Interviewer: The target is a bacterial polymerase nucleotidyl transferase domain-containing protein, with this sequence: MKTKKEYIELLRSYFLNNAKGYGVVRMALFGSVVRNEQTENSDVDVAYEGEANLLLRSRMKQELESLFGCKVDLVRLRKQLAGSDFGKNISKDLVYV

The starting antibody Fv, numbered sequentially along its heavy chain (HC) and light chain (LC), is: VH: QVQLQESGPGLVKPSETLSLTCTVSGFKVRDHKWHWVRQAPGKGLEWLGVIDYSLSTNYNTPFTSRLTISVDTSKNQFSLKLSSVTAADTAVYYCARLEGPDGSHWGQGTLVTVSS VL: EIVLTQSPDFQSVTPKEKVTITCRASQSVIIVLHWYQQKPDQSPKLLIKHATTLQSGIPSRFSGSGSGTDFTLTINSLEAEDAATYYCQQGFSFPYTFGQGTKLEIK

In silico complex, binder last:
């Protein structure tokens, strides 16, 4: 099972080597991994900033799942989410890479 | 099934440009990242570069000034151009998809000899 | 650039014995280390992805272990068809790099 630090380093490598070239502005981890509550069956929660592109999001989700070896919940951050219960909850846990 | 096939001249003169094309079947070329890898006779594998979904490229350091990787979506192909070749560029050249849910896919390789 | 150093460069081994090949990275690649097999006049074949994940169609006698900088490919009970050159490759950081290769021969 990977540690929080390992997920951060893997996501940073993924961002610099892949996602930045796709036009992604920033990426972050959140959820149970950031809180050190993950188990072997936990999904990894990943957020990113960039333009809407469902095909690219699907590609990045697949690439991250291969890299992390587990299911990834990939969420695009946008202004509409900032005031919601979802936005408030994840903003407390975001670790940008 | 995914198939990759390299094509291009097997002999290139020194100082000229080596040009190869990889024809892809089974996938759309725009949907994947594509790599070039070469192997000099009797030597190990050397990664040359990649082109990604957004057509951004990354090249191995010695090749940054000589290498161009590009995509032709209408022909479902991607290509390699290596300028100013010398005898040191003699190698078997492979096109490849290195990562995917079903593993890696490689062309069969094509030998390019740099000789006058 | 991340240098991958394999050991040994060459090994002659008896069938049915256990073989280990090591790969050391000059800096951490966490788990983004892959193993390839290449037989003469053939393209490389991916055996192990992300240090430990055995690829579909690869015999279970192959296994991978390690993380960070030190990685091992293990062949339990070597078969004659395993005579080949083996390469490690890191995909953690550009430029991607390969180890120098380990040639296995069967006695």
């Amino acid at each position: 099972m990977k540690t929080k630090k390992e997920y951060i380093e893997l996501l940073r490598s993924y961002f610099l080597n892949n996602a930045k070239g796709y036009g992604v502005v920033r990426m972050a981890l959140f959820g149970s991994v950031v809180r050190n509550e993950q188990t072997e069956n936990s999904d990894v929660d990943v957020a990113y900033e960039g333009e809407a592109n469902l095909l690219l999001r699907s590609r990045m989700k697949q690439e991250l799942e291969s890299l992390f070896g587990c299911k990834v919940d990939l969420v695009r951050l946008r202004k509409q989410l900032a005031g919601s219960d979802f936005g408030k909850n994840i903003s407390k846990d975001l670790v940008y890479v | 099934q995914v198939q990759l096939q390299e094509s291009g001249p097997g002999l290139v003169k020194p100082s000229e440009t080596l040009s190869l094309t990889c024809t892809v079947s089974g996938f759309k070329v725009r949907d994947h990242k594509w790599h070039w890898v070469r192997q000099a006779p009797g030597k190990g594998l050397e990664w040359l570069g990649v082109i990604d979904y957004s057509l951004s490229t990354n090249y191995n350091t010695p090749f940054t000034s000589r290498l161009t990787i590009s995509v032709d979506t209408s022909k479902n192909q991607f290509s390699l151009k290596l300028s100013s070749v010398t005898a040191a560029d003699t190698a078997v050249y492979y096109c490849a998809r290195l990562e995917g849910p079903d593993g890696s896919h490689w062309g069969q390789g094509t030998l390019v000899t740099v000789s006058s | 650039e991340i240098v991958l150093t394999q050991s040994p460069d060459f090994q002659s081994v008896t069938p049915k014995e256990k073989v280990t090949i090591t790969c050391r990275a000059s800096q951490s690649v966490i788990i983004v280390l892959h193993w390839y097999q290449q037989k003469p006049d053939q393209s490389p074949k991916l055996l192990i992805k992300h240090a430990t994940t055995l690829q579909s169609g690869i015999p279970s006698r192959f296994s991978g272990s390690g993380s960070g900088t030190d990685f091992t490919l293990t062949i339990n009970s070597l078969e004659a068809e395993d005579a080949a050159t083996y390469y490690c490759q890191q995909g953690f950081s550009f430029p991607y790099t390969f180890g120098q290769g380990t040639k296995l021969e069967i006695k």

Designer: Every structure and outcome here reflects a computed picture of the interface, and none is a laboratory measurement.

Interviewer: What happens with LC S93R?

Designer: It ranks far higher than the start and becomes the current lead. In CDR-L3, Ser93 only grazes target Ser13 and Asn17, and the arginine only grazes Asn17. Elsewhere, HC Ser54 gains a backbone-to-backbone hydrogen bond with target Gly21, while LC Ile31 loses its packing against target Lys2. The arginine's own contacts don't explain so large a gain.

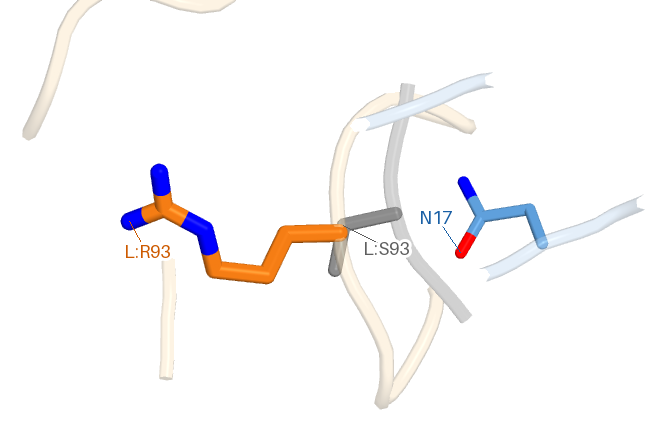
LC S93R beside target Asn17, with the old side chain in gray, the new one in orange and the target in blue. The close-ups each come from a single predicted structure, whose polar contacts are dashed; some don't hold up in repeat predictions, and the text doesn't count them.

Interviewer: With that arginine in place, what about HC Y53E/LC F92A?

Designer: The calculation strongly disfavors the pair. HC Tyr53, in CDR-H2, lies against target Gly21 and Tyr22 and hydrogen-bonds to Tyr22. LC Phe92, in CDR-L3, covers target Glu9 and Ser13 while its backbone bonds to Ser13 and Asn17. The variant has no reliable pose. Removing two aromatic rings plausibly costs packing, but I can't divide the blame between them.

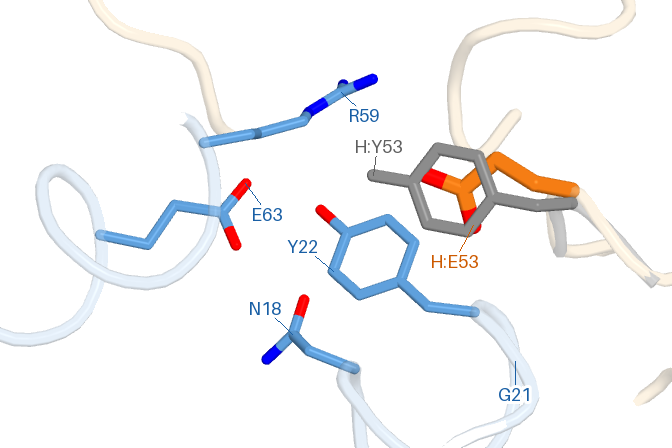
HC Y53E, laid onto the earlier design's pose, with target Asn18, Gly21, Tyr22, Arg59 and Glu63.

Interviewer: How does LC H50F fare?

Designer: It ranks far lower. His50, in CDR-L2, rests against target Ser66 and Leu67 and hydrogen-bonds to the Ser66 backbone. Phenylalanine keeps the packing but has no ring nitrogen to make that bond, which suggests the polar contact matters. HC Ser54 also loses its hold on target Gly21, and the LC Gly91 backbone loses its bond to target Asn17.

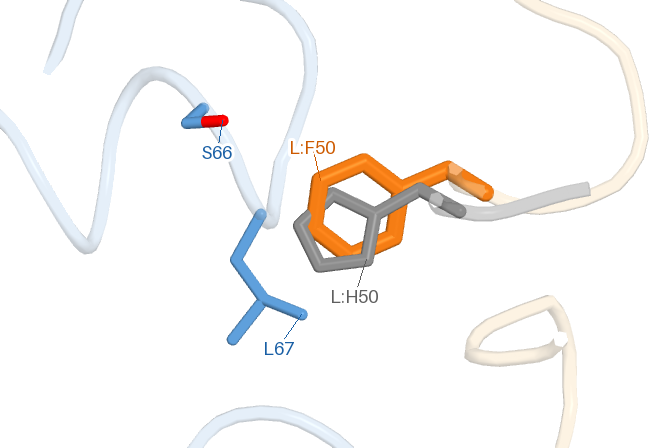
LC H50F with target Ser66 and Leu67.

Interviewer: And HC K28L/LC F94L?

Designer: That ranks about level with the current lead, so neither edit is kept. HC position 28, in CDR-H1, has no persistent target contact as lysine or leucine. In CDR-L3, leucine sits against target Asn17 as Phe94 does, so this contact may not need an aromatic ring.

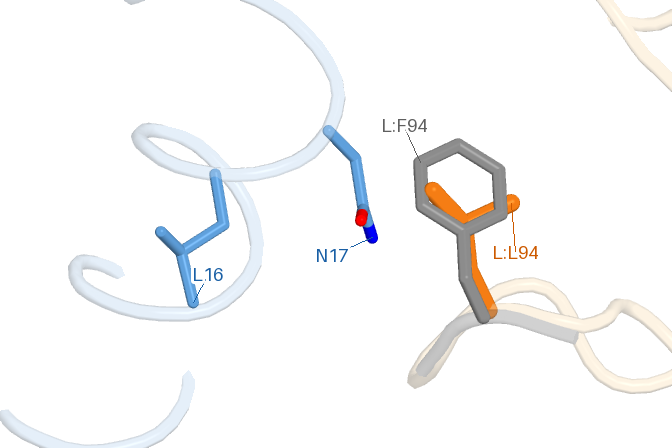
LC F94L with target Leu16 and Asn17.

Interviewer: What comes of HC K33L/LC H50T?

Designer: This variant ranks far lower. HC Lys33, in CDR-H1, hydrogen-bonds to target Asn18 and the backbone of Asn17, which a leucine side chain cannot do. Threonine is shorter than LC His50 and may not reach target Ser66 and Leu67. The prediction yields no dependable pose, and either edit could be responsible.

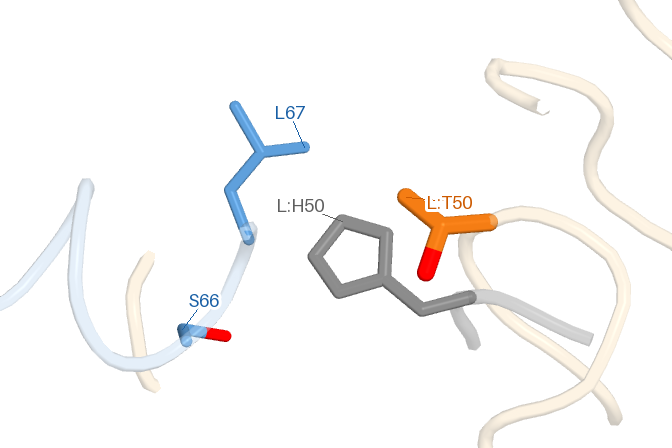
LC H50T with target Ser66 and Leu67.

Interviewer: Where does LC I31N land?

Designer: The ranking is essentially unchanged, and the current lead stays. Ile31, in CDR-L1, just brushes target Lys2 and Leu67, whereas asparagine hydrogen-bonds to the Leu67 backbone. LC His50 also gains a bond to target Ser66, and LC Phe92 gains packing with target Leu10. A new hydrogen bond often just replaces one to water, which may be why the added contacts bring no clear benefit.

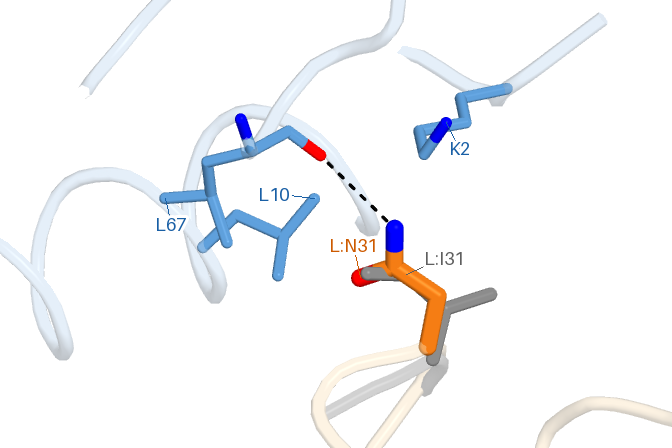
LC I31N with target Lys2, Leu10 and Leu67.

Interviewer: What about LC H50D?

Designer: It is heavily disfavored by the calculation. No trustworthy pose emerges, so I can't describe the aspartate's contacts. My inference is that a short, negatively charged side chain can neither donate histidine's hydrogen bond to the target Ser66 backbone nor match its packing against Ser66 and Leu67.

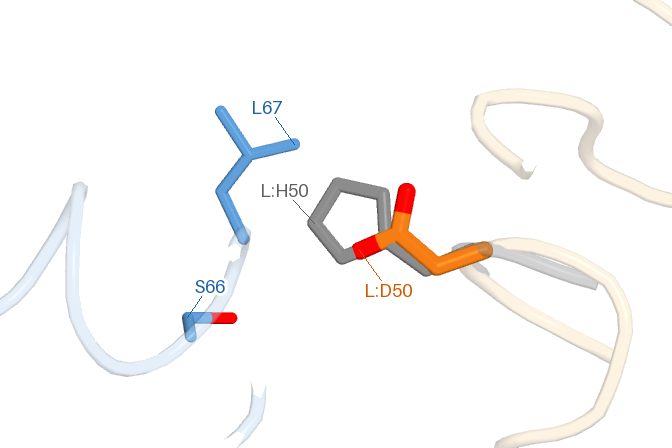
LC H50D with target Ser66 and Leu67.

Interviewer: How does LC F92L compare?

Designer: It ranks far below the current lead. Leucine keeps the backbone bonds to target Ser13 and Asn17 and still touches Ser13, but phenylalanine's packing against Glu9 is gone. LC Gly91 loses its backbone bond to target Asn17, although LC Ile31 regains packing with target Lys2. The broad ring probably spans this stretch of helix in a way smaller side chains cannot.

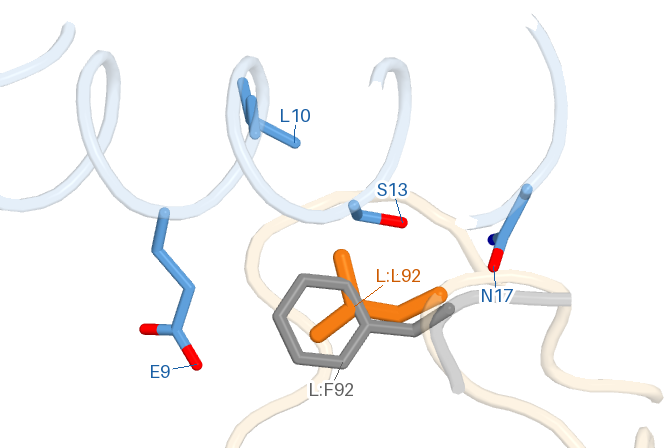
LC F92L with target Glu9, Leu10, Ser13 and Asn17.

Interviewer: And LC H50T by itself?

Designer: It ranks far lower, and the antibody can't be placed with confidence. So threonine is damaging even with HC Lys33 intact. Taken with phenylalanine and aspartate, this suggests that histidine suits target Ser66 and Leu67 because it combines a ring for packing with a well-placed hydrogen bond donor.

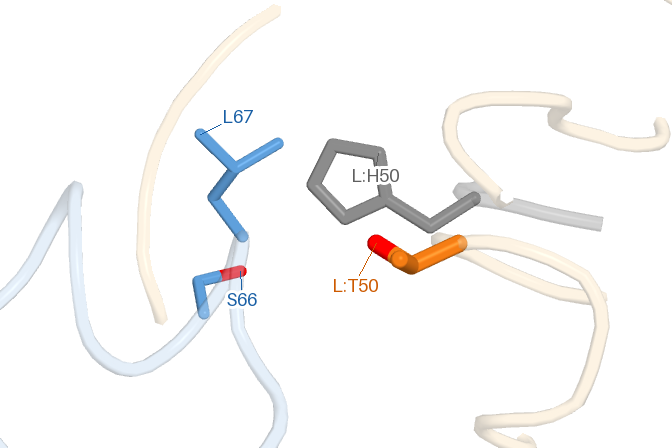
LC H50T beside target Ser66 and Leu67.

Interviewer: What does HC K33A do?

Designer: The calculation disfavors it by a wide margin. Lysine's bonds to target Asn17 and Asn18 disappear, and alanine makes no lasting contact in their place. LC His50 picks up a bond to target Ser66, but that doesn't compensate. The position appears to need lysine's long reach and its amino group.

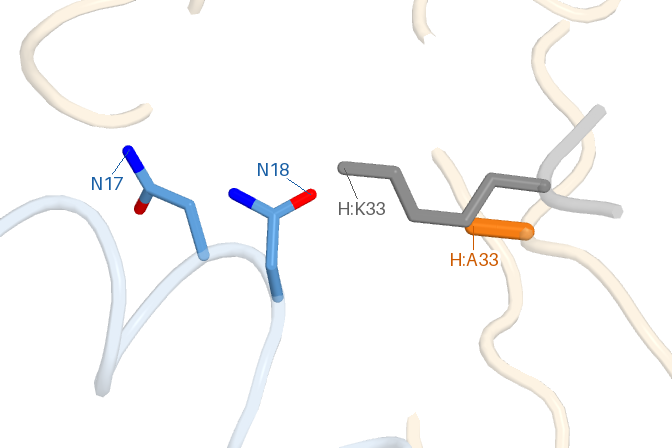
HC K33A with target Asn17 and Asn18.

Interviewer: What is the result for LC F94Y?

Designer: It ranks much lower. Tyrosine lies against target Asn17 just as phenylalanine does, but contacts shift elsewhere. HC Lys33 gains a salt bridge with target Glu63, HC Asp52 meets target Tyr22, and LC Ile31 meets target Lys2. Meanwhile HC Ser54 lets go of target Gly21, and LC Gly91 loses its bond to target Asn17. The added hydroxyl may be hard to accommodate, though the local contact doesn't show why.

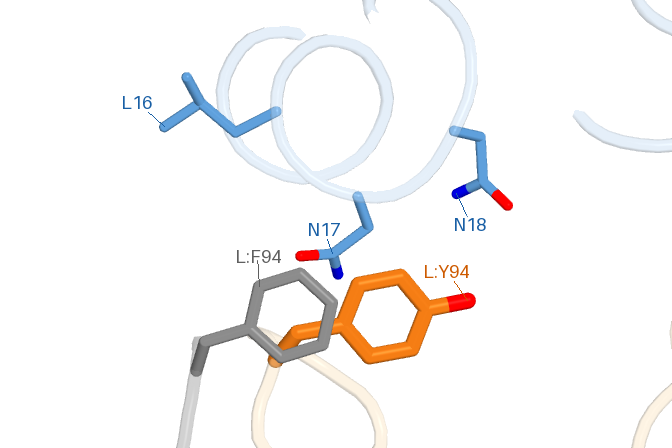
LC F94Y with target Leu16, Asn17 and Asn18.

Interviewer: How about HC Y53K/LC F92L?

Designer: That combination is strongly disfavored, and its pose is too uncertain to read. A flexible, charged lysine replaces the ring that HC Tyr53 sets against target Gly21 and Tyr22. But LC F92L alone already loses packing with target Glu9 and ranks far lower, so this says little about the lysine itself.

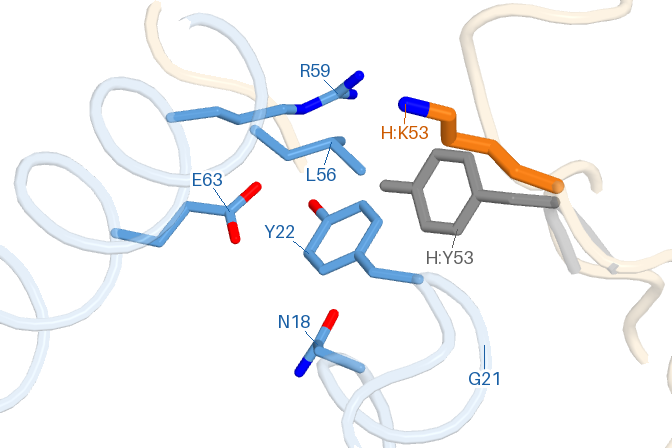
HC Y53K, laid onto the earlier design's pose, with target Asn18, Gly21, Tyr22, Leu56, Arg59 and Glu63.

Interviewer: What happens with HC K28N/D52L?

Designer: It ranks higher, and both edits join LC S93R in the current lead. HC position 28 has no stable contact before or after. In CDR-H2, Asp52 only skims target Gly21, while leucine packs against target Tyr22. HC Ser54 trades its contacts with target Gly21 for packing with Tyr22. HC Asp31 exchanges a backbone hydrogen bond to target Arg59 for a salt bridge, and HC Lys33 forms a salt bridge with target Glu63. A nonpolar side chain beside the target's tyrosine ring is a plausible source of the gain, but neither edit is seen alone.

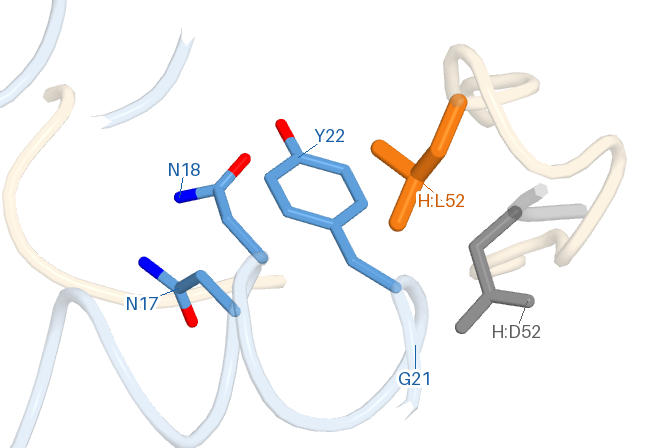
HC D52L with target Asn17, Asn18, Gly21 and Tyr22.

Interviewer: On that background, what about LC F92L/F94R?

Designer: The variant ranks far lower. In the current lead, LC Phe92 covers target Glu9, Leu10 and Ser13, LC Phe94 rests on target Asn17, and both backbones bond to Asn17. After the edits there is no convincing pose. Since F92L is costly by itself in the earlier background, the arginine's share is unknown.

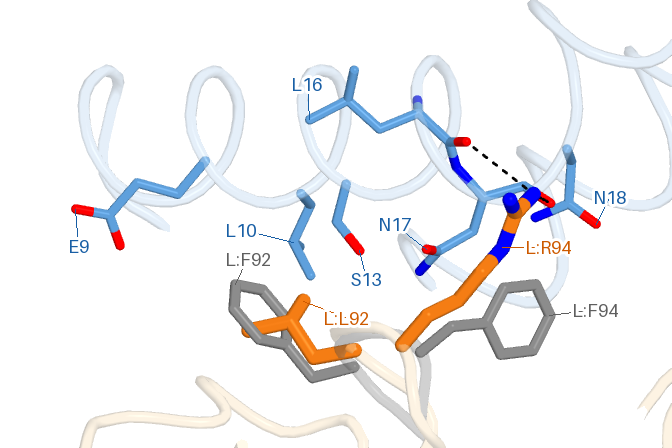
LC F92L/F94R with target Glu9, Leu10, Ser13, Leu16, Asn17 and Asn18.

Interviewer: And LC I30V/I31V?

Designer: The calculation has no real preference, so the isoleucines stay. In CDR-L1, Ile30 contacts target Glu6 and Leu10, and valine keeps both while adding Glu9. At LC position 31, packing against target Lys2 fades to a light touch. This loop seems to tolerate slightly smaller branched side chains.

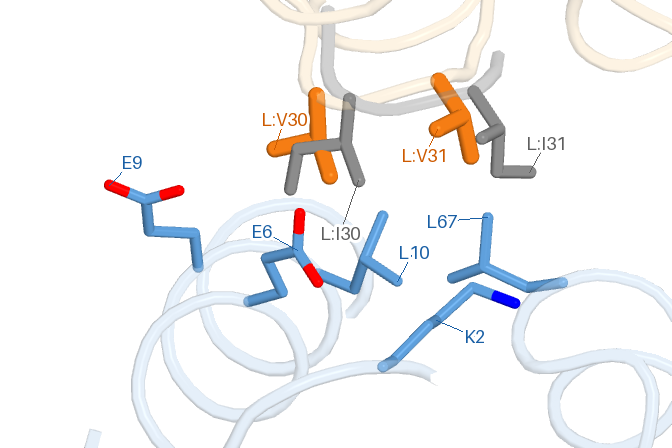
LC I30V/I31V with target Lys2, Glu6, Glu9, Leu10 and Leu67.

Interviewer: How does LC F94M do?

Designer: It is favored by the calculation and becomes the current lead. Methionine keeps both the packing and the backbone hydrogen bond with target Asn17, and neighboring LC Arg93 now settles against target Leu16. A flexible, unbranched, nonpolar side chain may let the loop fit more closely. That would be consistent with the leucine variant ranking level and the bulkier, more polar tyrosine ranking far lower.

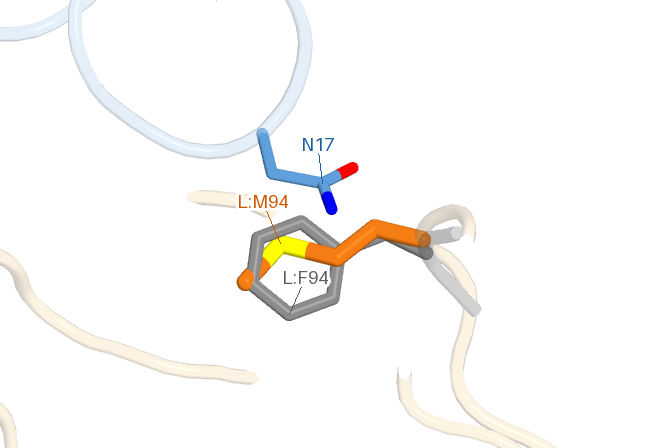
LC F94M with target Asn17.

Interviewer: Which design ranks highest overall?

Designer: That last variant, which carries HC K28N/D52L and LC S93R/F94M. It ranks far higher than the start, and its interface is predicted with confidence. Its sequence is: VH: QVQLQESGPGLVKPSETLSLTCTVSGFNVRDHKWHWVRQAPGKGLEWLGVILYSLSTNYNTPFTSRLTISVDTSKNQFSLKLSSVTAADTAVYYCARLEGPDGSHWGQGTLVTVSS VL: EIVLTQSPDFQSVTPKEKVTITCRASQSVIIVLHWYQQKPDQSPKLLIKHATTLQSGIPSRFSGSGSGTDFTLTINSLEAEDAATYYCQQGFRMPYTFGQGTKLEIK

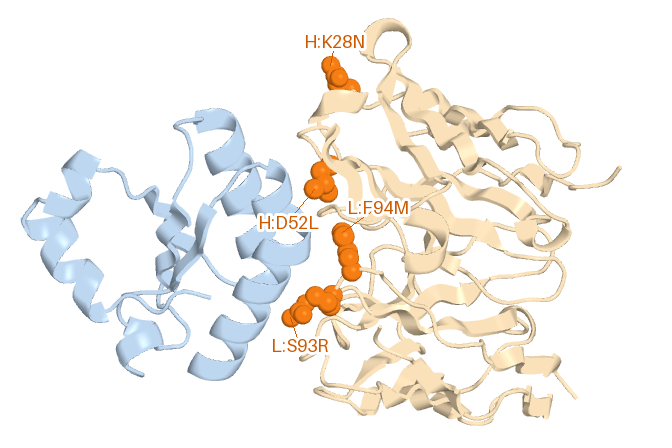
The whole final complex, with the target in pale blue, the binder in pale orange and the side chains that differ from the start as orange spheres.

Interviewer: So what does this target want from a binder?

Designer: The predictions favor CDR-L3 lying along the target helix from Glu9 to Asn17. That means phenylalanine at LC 92, arginine at LC 93, which ends up hydrogen-bonding to target Ser13 and touching Leu16, and flexible, nonpolar methionine at LC 94. They also favor histidine at LC 50 over every replacement tried, although it isn't among the final design's main contacts.

On the heavy chain, they favor Lys33 reaching target Asn18 and Glu63, Asp31 pairing with target Arg59, and Leu52 and Tyr53 offering nonpolar and aromatic surface to target Tyr22. The evidence for those last two comes only from paired edits. HC 28, LC 30 and LC 31 appear more forgiving.

The edits to avoid, by these predictions, are shrinking LC Phe92, trimming HC Lys33, replacing LC His50 and putting tyrosine at LC 94.